# Reading a helical binder against a death-on-curing family toxin

Target, a type II toxin-antitoxin system death-on-curing family toxin from unclassified Carboxydocella: MKVLNIEQLLFLHFSIIEATGGSHGLRDLGLLKAAVARPWAGFGEVEFYPEIYDKAAVLTHSIINNHPFIDGNKRTGIAVGVLTLKINNINFKVDQEEMVRFVMQIAQGQVDWPQIAKWFRRHSCISRS
Starting binder, a 63-residue minibinder: MYEDLKRFVRNPENRDILPAIADVVFEAVPFGGSDDGLSKRKFETVEDRLEFFERVYRKLFQQ

Modelled complex:
Amino acid sequence: MKVLNIEQLLFLHFSIIEATGGSHGLRDLGLLKAAVARPWAGFGEVEFYPEIYDKAAVLTHSIINNHPFIDGNKRTGIAVGVLTLKINNINFKVDQEEMVRFVMQIAQGQVDWPQIAKWFRRHSCISRS
Amino acid sequence: MYEDLKRFVRNPENRDILPAIADVVFEAVPFGGSDDGLSKRKFETVEDRLEFFERVYRKLFQQ
């Protein structure tokens, strides 16, 4: 089970700004570190986010709501969640209008991480053979 | 921030993730515009995406 580190997330953000526009920059390194650490949080040997869909969801949620970047937090937040699924051989696909609506709902505080995890699972399939 | 990005590019362990990053950037990030715009980008090859990341790399290391 693979999840992005800070360097990979920073490169993803840089690439998104270059491809789609906006301002480069990290607003708060501490919030970025917290977002990267959150998927592995637990108590003792119990993980709070044991499934890859849960890990992708809390990563997306943290980036979108905590705003570690100057710009592109929504774009990067959804992108990092989808990338997390993809590097674990899970293909996620929705149309652009649904993605934009759902991401805006996350940003407005209307959608929490369990709903994001269900949404990821609903629109995903495992890419084996 | 640029120092972390330079470390990412120089680390050979990150070479395997670059195609996945390209896929996400070009597929998951919303495009403005019509379905025709999306159709015209259906021919994006590995080379087209590598050229994008080559530009990103040059930008990172220009002073």
């Amino acid at each position: 089970m693979k999840v992005l580190n800070i360097e990979q997330l920073l490169f993803l953000h840089f690439s998104i700004i270059e491809a789609t526009g906006g301002s480069h920059g990290l607003r708060d390194l501490g919030l970025l570190k917290a977002a990267v650490a959150r998927p592995w949080a637990g108590f003792g040997e119990v993980e709070f986010y044991p499934e890859i869909y849960d890990k992708a969801a809390v990563l997306t949620h943290s980036i979108i709501n905590n705003h570690p970047f100057i710009d592109g937090n929504k774009r990067t937040g959804i992108a990092v969640g989808v990338l997390t699924l993809k590097i674990n051989n899970i293909n996620f696909k929705v149309d652009q209008e649904e993605m934009v609506r759902f991401v805006m709902q996350i940003a407005q505080g209307q959608v929490d991480w369990p709903q994001i995890a269900k949404w990821f699972r609903r629109h995903s399939c495992i890419s084996r053979s | 921030m640029y120092e972390d990005l330079k470390r990412f590019v120089r680390n050979p362990e990150n070479r395997d993730i670059l195609p996945a990053i390209a896929d996400v950037v070009f597929e998951a990030v919303p495009f403005g515009g019509s379905d025709d715009g999306l159709s015209k980008r259906k021919f994006e090859t590995v080379e087209d995406r590598l050229e994008f990341f080559e530009r990103v790399y040059r930008k990172l290391f220009q002073q």

## The site and the starting contacts

The target's site is built mostly from helices. Its greasy surface includes Leu10, Phe11, Phe14, Val82, Leu83, Met99 and Val100. Charged residues are set around it: Glu7 and Glu18 are acidic, while Arg75 and Lys86 are basic.

The binder meets this surface with helices 1, 2 and 4. On helix 1, Leu5 and Phe8 reach Phe11, and Arg7 pairs with Glu7. On helix 2, Val24 lies against Ala79, Val82 and Leu83, and Asp23 pairs with Lys86. On helix 4, Phe52 covers Ser15, Glu18 and Ala19, while Lys59 pairs with Glu18.

Both the structures and the outcomes below are computed: a structure prediction model's view of the interface decides each result, and nothing has been measured in an assay.

## The end of helix 2 and the face of helix 1

Trial 1 combines A28V, F31W and G33L. In the starting design, the binder's Ala28 touches the target's Val82, Phe31 touches Gln96, and Gly33, in the loop after helix 2, has no steady contact. The modelled interface improves, and all three substitutions are carried forward. Val28 now reaches Met99 as well as Val82, and its backbone hydrogen-bonds to Gln96. Leu33 packs against Lys74, Arg75, Val100, Val103 and Met104, with a backbone hydrogen bond to Arg75. Trp31 has only a light touch on Gln96. The added greasy surface at 28 and 33 probably helps, though the trial cannot divide the credit.

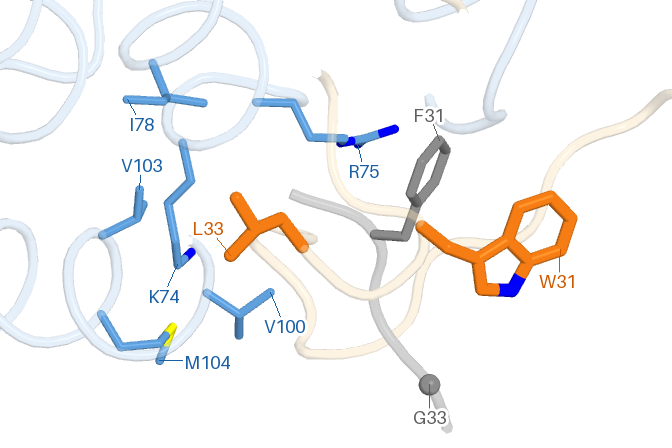
Close-up of G33L and F31W, with the old binder laid onto the new pose: old side chains gray, new ones orange, and target residues Lys74, Arg75, Ile78, Val100, Val103 and Met104 blue. Here and below, any dashes link polar atoms that lie close in one sampled model; the discussion ignores those that don't recur across predictions.

Trial 2 makes one substitution, F8L, on helix 1. Phe8 sits against the target's Glu7, Gln8 and Phe11. The variant is predicted to bind worse, so Phe8 stays. Leu8 still meets the same three residues, but it lacks an aromatic ring, which may make for a poorer fit beside Phe11. Farther off, Leu33 loses its backbone hydrogen bond to Arg75.

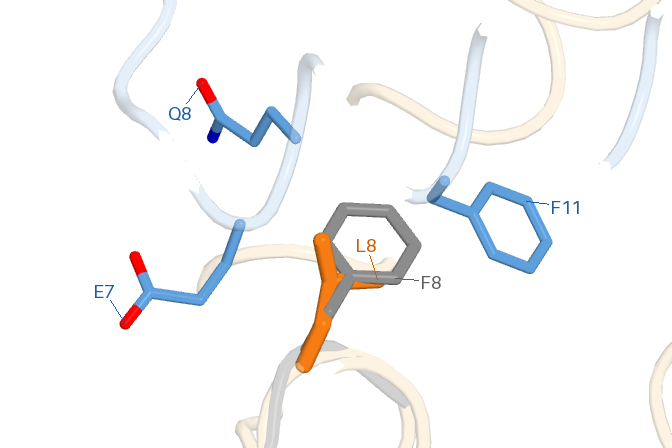
Close-up of F8L with target residues Glu7, Gln8 and Phe11.

Trial 3 brings together R7S, L18K and F43Y. Arg7 forms a salt bridge with the target's Glu7, Leu18 packs on Phe11, and Phe43, in the loop before helix 4, rests on Ala19. The modelled interface is essentially unchanged, and the best design so far is kept. Ser7 replaces the salt bridge with a hydrogen bond to Glu7, Lys18 has no steady contact, and Tyr43 still rests on Ala19. The trio seems tolerable as a set, but any one member could be hiding the effect of another.

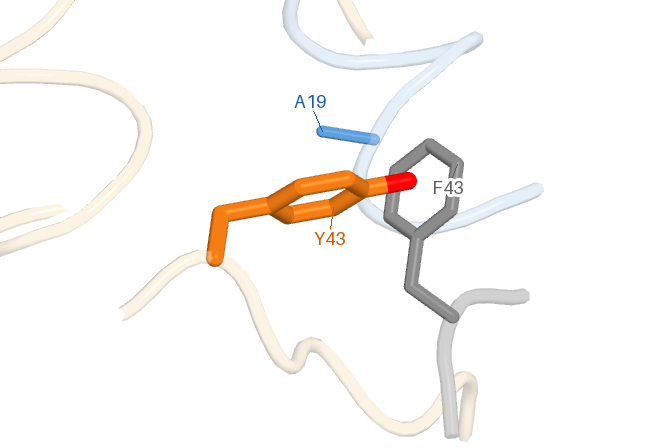
Close-up of F43Y with target residue Ala19, the old binder laid onto the new pose.

## The middle and tail of helix 2

Trial 4 tests V24W, V25Q and K40Y. Val24 packs on the target's Ala79 and Leu83. Val25 lies lightly along Leu12, Ser15, Ile16 and Ala19, and Lys40, on helix 3, grazes Thr20. The modelled interface deteriorates severely, and none of the three is kept. The model no longer settles on a reliable arrangement, so there are no new contacts to interpret. Tryptophan is far bulkier than valine, and crowding at 24 is one plausible cause, but the other two changes may share the blame.

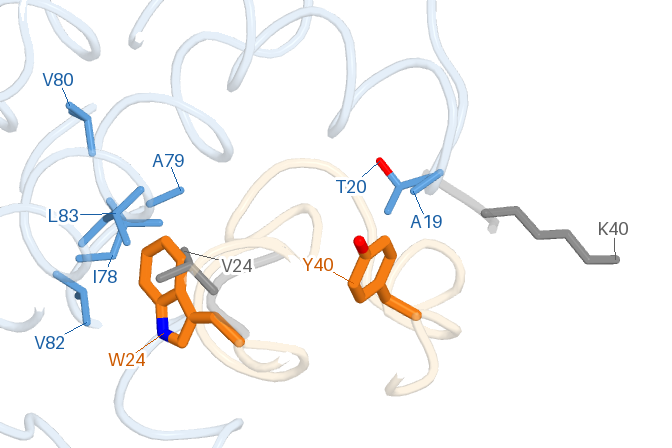
Close-up of V24W and K40Y with target residues Ala19, Thr20, Ile78, Ala79, Val80, Val82 and Leu83.

Trial 5 is P30Q alone. Pro30, near the end of helix 2, packs on the target's Met99 and Val100. The prediction comes out level with the best design so far, which stays in place. Gln30 gives up both contacts for a faint one with Gln96. Around it, Val28 gains Ile16 and Arg75 but loses Val82 and its backbone hydrogen bond to Gln96, while Trp31 gains Met99. These gains and losses may roughly cancel.

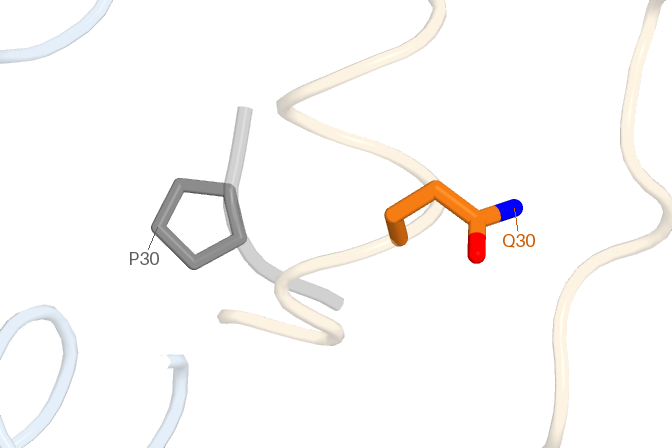
Close-up of P30Q with the old binder laid onto the new pose; no target residue is close enough to be drawn.

Trial 6 joins N14Q, L33F and F52W. Asn14 hydrogen-bonds to the target's Gln8. Leu33 covers Lys74, Arg75, Val100, Val103 and Met104, and Phe52 covers Ser15, Glu18 and Ala19. The trio is predicted to bind worse and is dropped. Gln14 only brushes Asn5 and Gln8, Phe33 keeps its packing but not the backbone hydrogen bond to Arg75, and Trp52 no longer packs on Glu18. All three new side chains are larger, so poorer fit is a reasonable guess, with no way to say where it matters most.

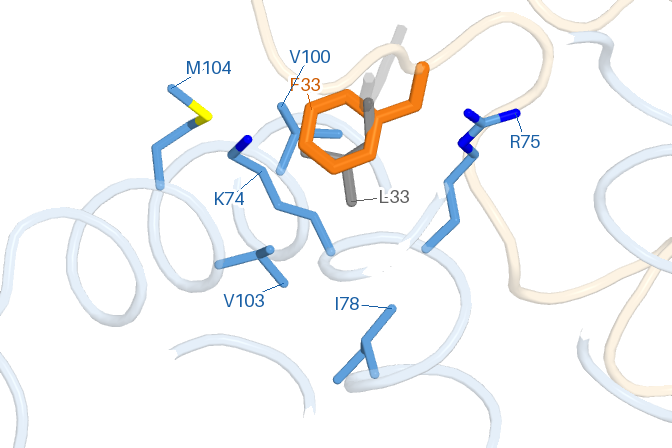
Close-up of L33F with target residues Lys74, Arg75, Ile78, Val100, Val103 and Met104.

## The start of helix 1 and neighboring surfaces

Trial 7 is D4Y alone. Asp4, early in helix 1, packs on the target's Leu10 but also sits near Glu7, which carries the same negative charge. The modelled interface improves, and Tyr4 joins the best design. It packs on Ile6, Glu7, Leu10 and Leu29. Arg7 loses its salt bridge with Glu7, but Asn14 gains a hydrogen bond to that residue. Removing a like charge and adding a broad aromatic side chain likely outweighs the lost pairing.

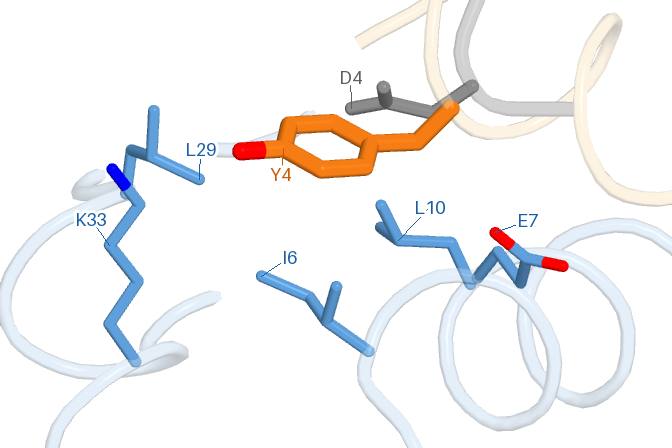
Close-up of D4Y with target residues Ile6, Glu7, Leu10, Leu29 and Lys33.

Trial 8 tries F8Q, V24L and L60Y. Phe8 contacts the target's Glu7, Gln8 and Phe11; Val24 contacts Ala79 and Leu83; Leu60, near the end of helix 4, contacts Phe11 and Phe14. The computed result is much worse, and the best design so far stands. Again no dependable arrangement emerges, so contacts cannot apportion the damage. Putting a polar glutamine in place of Phe8 is a likely contributor, but not an isolated one.

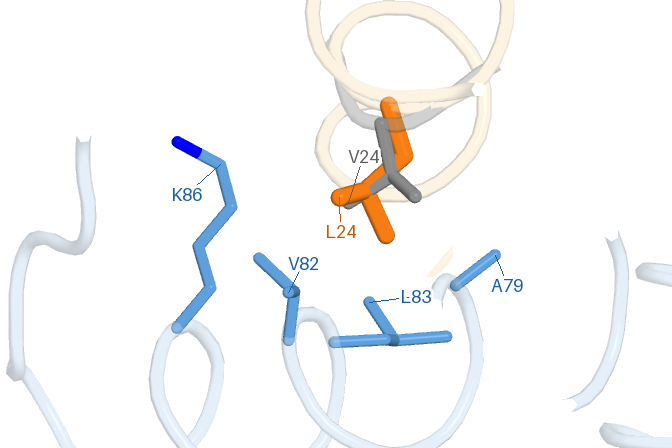
Close-up of V24L with target residues Ala79, Val82, Leu83 and Lys86.

Trial 9 is G32Y. Gly32, at the end of helix 2, makes no steady contact with the target. With tyrosine here the binder is predicted to bind better, and the substitution is carried forward. Tyr32 packs on Val100, while Asn14 loses its hydrogen bond to Glu7. Glycine has no side chain to offer, so the new aromatic surface probably accounts for the gain.

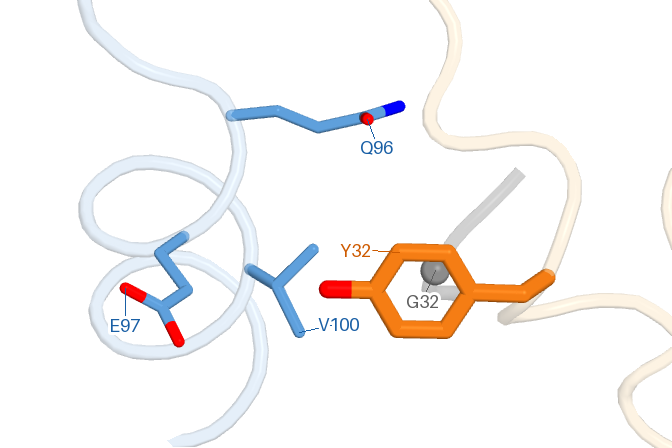
Close-up of G32Y with target residues Gln96, Glu97 and Val100.

## Helix 4 and the surfaces beside it

Trial 10 is Y57S. Tyr57, on helix 4, packs on the target's Phe11. The modelled interface deteriorates, and Tyr57 is retained. Ser57 has no steady contact, and Val24 also loses its packing on Val82, though Asn14 regains a hydrogen bond to Glu7. Serine is probably too small and polar to replace the tyrosine beside Phe11.

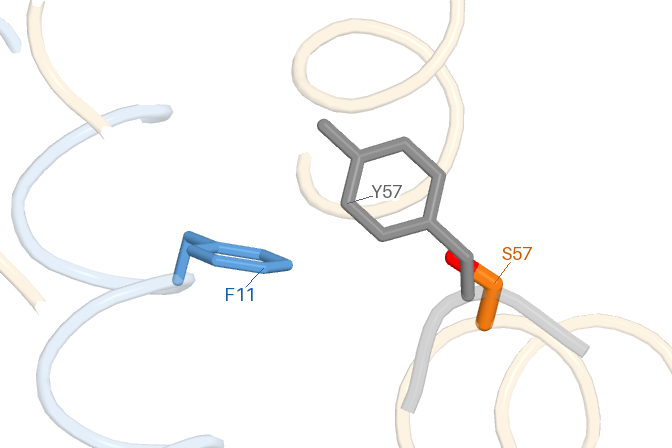
Close-up of Y57S with target residue Phe11.

Trial 11 groups F8Y, K40H and F52M. Phe8 packs on the target's Glu7, Gln8 and Phe11, Lys40 has no steady contact, and Phe52 packs on Ser15, Glu18 and Ala19. The group is predicted to bind far worse and goes no further. Tyr8 loses all three of its predecessor's contacts, His40 makes none, and Met52 keeps all of those at its position. Nearby, Met1 lets go of Leu10 and Gly25. Tyrosine's added hydroxyl may suit this greasy position poorly, though the trial does not isolate it.

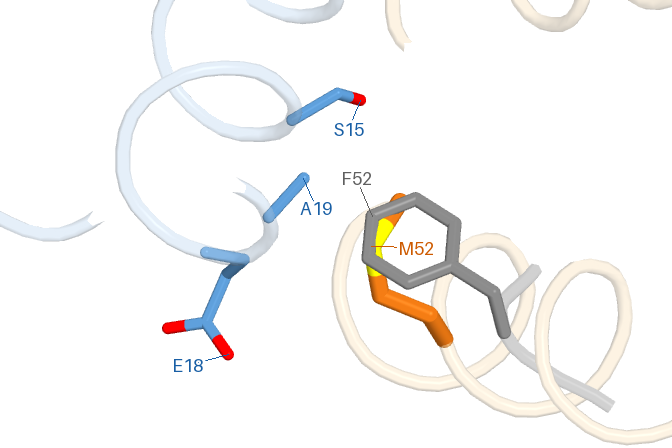
Close-up of F52M with target residues Ser15, Glu18 and Ala19.

Trial 12 combines E3D, I17F and L60I. Glu3 has no steady contact, Ile17, on helix 2, packs on the target's Ile87, and Leu60 packs on Phe11 and Phe14. The modelled interface improves, and all three changes are kept. Phe17 covers Gln8 as well as Ile87, Ile60 holds the same two phenylalanines, and Asp3 still touches nothing steadily. The wider reach of Phe17 is the clearest visible gain, but the credit belongs to the set.

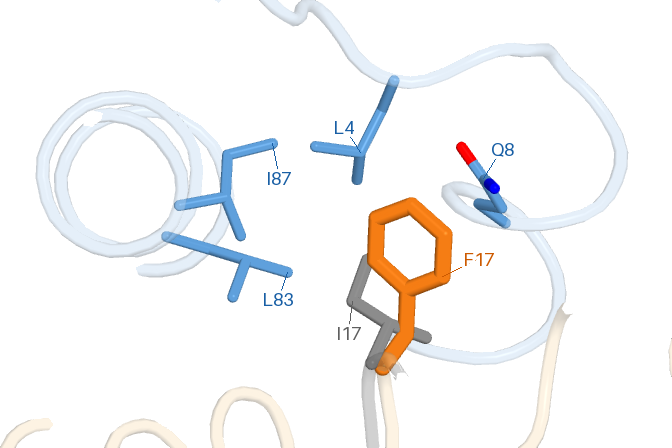
Close-up of I17F with target residues Leu4, Gln8, Leu83 and Ile87.

## The helix 2 tail and the helix 1 face together

Trial 13 tests P30L, D36K and G37E. Pro30 packs on the target's Met99 and Val100, whereas Asp36 and Gly37, both on helix 3, have no steady contact. This version is predicted to bind better and becomes the best design so far. Oddly, the new residues do not show why: Leu30 only skims Gln96, and Lys36 and Glu37 remain clear of the target. The change appears next door, where Trp31 gains Ile78 and a backbone hydrogen bond to Gln96. That shift may matter, but its cause is unresolved.

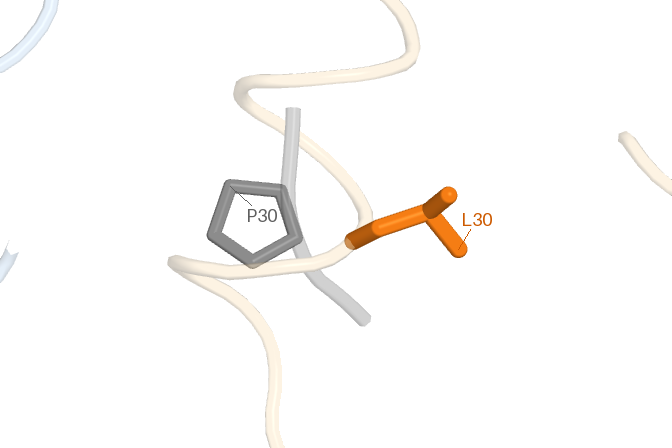
Close-up of P30L with the old binder laid onto the new pose; no target residue is close enough to be drawn.

Trial 14 puts F8I, F53L and E54D together. Phe8 packs on the target's Glu7, Gln8 and Phe11, Phe53 on Phe11 and Ser15, and Glu54 on nothing steady. The modelled interface deteriorates sharply, so all three are left out. Ile8 makes no steady contact, Leu53 keeps Phe11 but not Ser15, and Asp54 is still without a partner. Losing both aromatic rings probably weakens the packing, in proportions the trial cannot reveal.

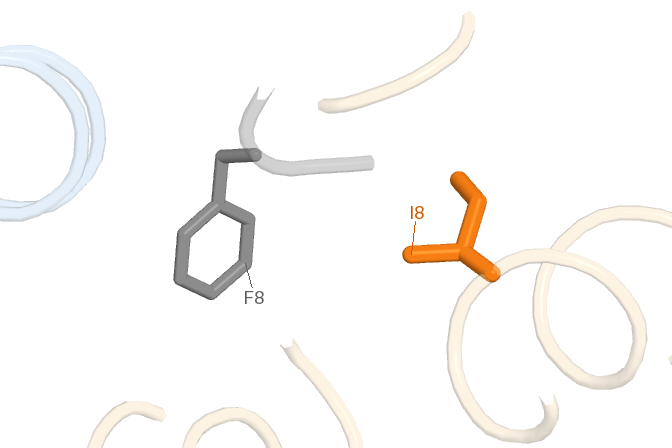
Close-up of F8I with the old binder laid onto the new pose; no target residue is close enough to be drawn.

Trial 15 pairs two helix 1 changes, Y4F and F8L, with M1L. Met1 packs on the target's Gly25, Tyr4 on Ile6, Glu7 and Leu10, and Phe8 on Glu7, Gln8 and Phe11. The computed binding is far worse, and the best design is unchanged. Leu1 loses its contact and Phe4 loses Ile6, but Leu8 keeps all three of its neighbors. Arg41 and Phe43 also lose their hold on Ala19. F8L is already unfavorable alone in trial 2; what the other two add cannot be separated.

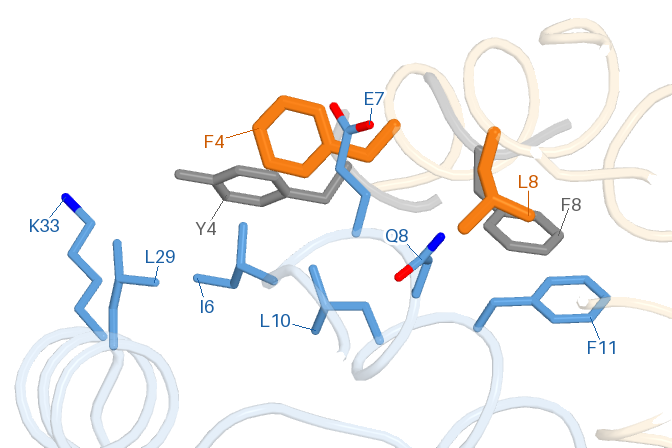
Close-up of Y4F and F8L with target residues Ile6, Glu7, Gln8, Leu10, Phe11, Leu29 and Lys33.

Trial 16 combines F8L, A20V and W31Y. Phe8 has the contacts just described. Ala20 packs on the target's Lys86, and Trp31 packs on Ile78, Gln96, Met99 and Val100, with its backbone hydrogen-bonded to Gln96. The modelled interface is again far worse, and the trio is rejected. Leu8 keeps its contacts and Val20 adds Leu83, but Tyr31 retains only Met99. Tyrosine's smaller ring system may cover less of this patch, although F8L clouds the comparison.

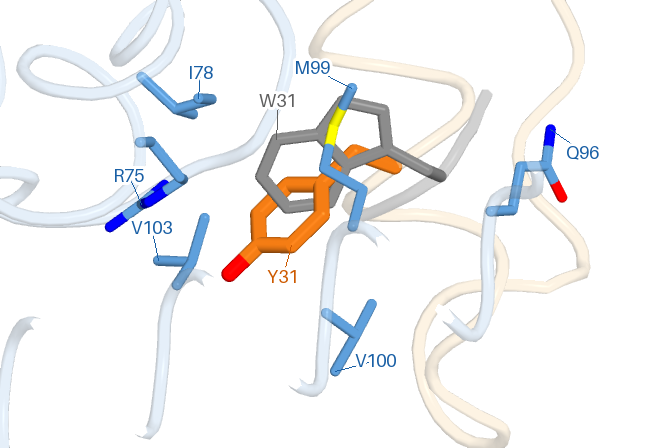
Close-up of W31Y with target residues Arg75, Ile78, Gln96, Met99, Val100 and Val103.

Trial 17 is Y32R alone. Tyr32 now packs on the target's Thr20 and Arg75. The substitution is predicted to bind worse, so Tyr32 remains. Arg32 still packs on Thr20 but places its positive charge near that of Arg75, and repulsion is the likely problem. Leu33 also loses Thr20, and Arg41 loses its hydrogen bond to the backbone of Ala19.

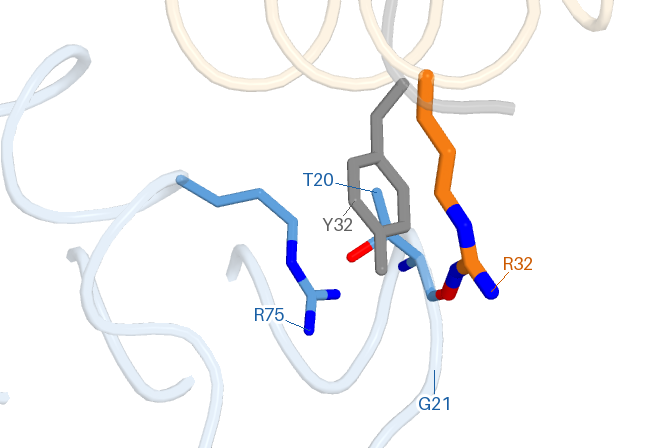
Close-up of Y32R with target residues Thr20, Gly21 and Arg75.

The overall best is the design from trial 13, predicted to bind far better than the starting binder: MYDYLKRFVRNPENRDFLPAIADVVFEVVLWYLSDKELSKRKFETVEDRLEFFERVYRKIFQQ

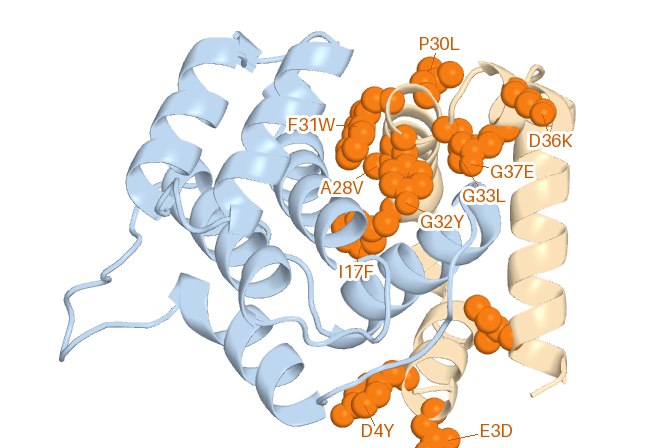
The whole final complex, with the target pale blue, the binder pale orange, and the side chains that differ from the start shown as orange spheres.

## What this target wants from a binder

The predictions favor an aromatic, greasy core around the target's Phe11. Phenylalanine at binder position 8 has the strongest case: leucine is worse on its own, and leucine, glutamine, tyrosine and isoleucine all appear in sets that fare far worse. Tyr57 supports the same area, and serine there is unfavorable by itself.

At the edges, broad side chains help. Tyr4 is favored over aspartate beside Leu10 and Glu7, and Tyr32 over both glycine and arginine near Arg75. Phe17, Val28, Trp31 and Leu33 belong to the best design and make useful contacts, but each arrived in a group, so their separate worth is less certain. Position 30 looks more permissive: glutamine matches proline, and leucine appears in an improved set.

It seems wise to avoid acidic side chains near Glu7, basic ones near Arg75, and small polar ones against Phe11. Val24 is best left alone, with a caveat: tryptophan and leucine there both appear in sets that fail badly, but neither was tested alone. The pairings of Asp23 with Lys86 and Lys59 with Glu18 persist in the final model. Keeping them is sensible, though no trial tests them directly.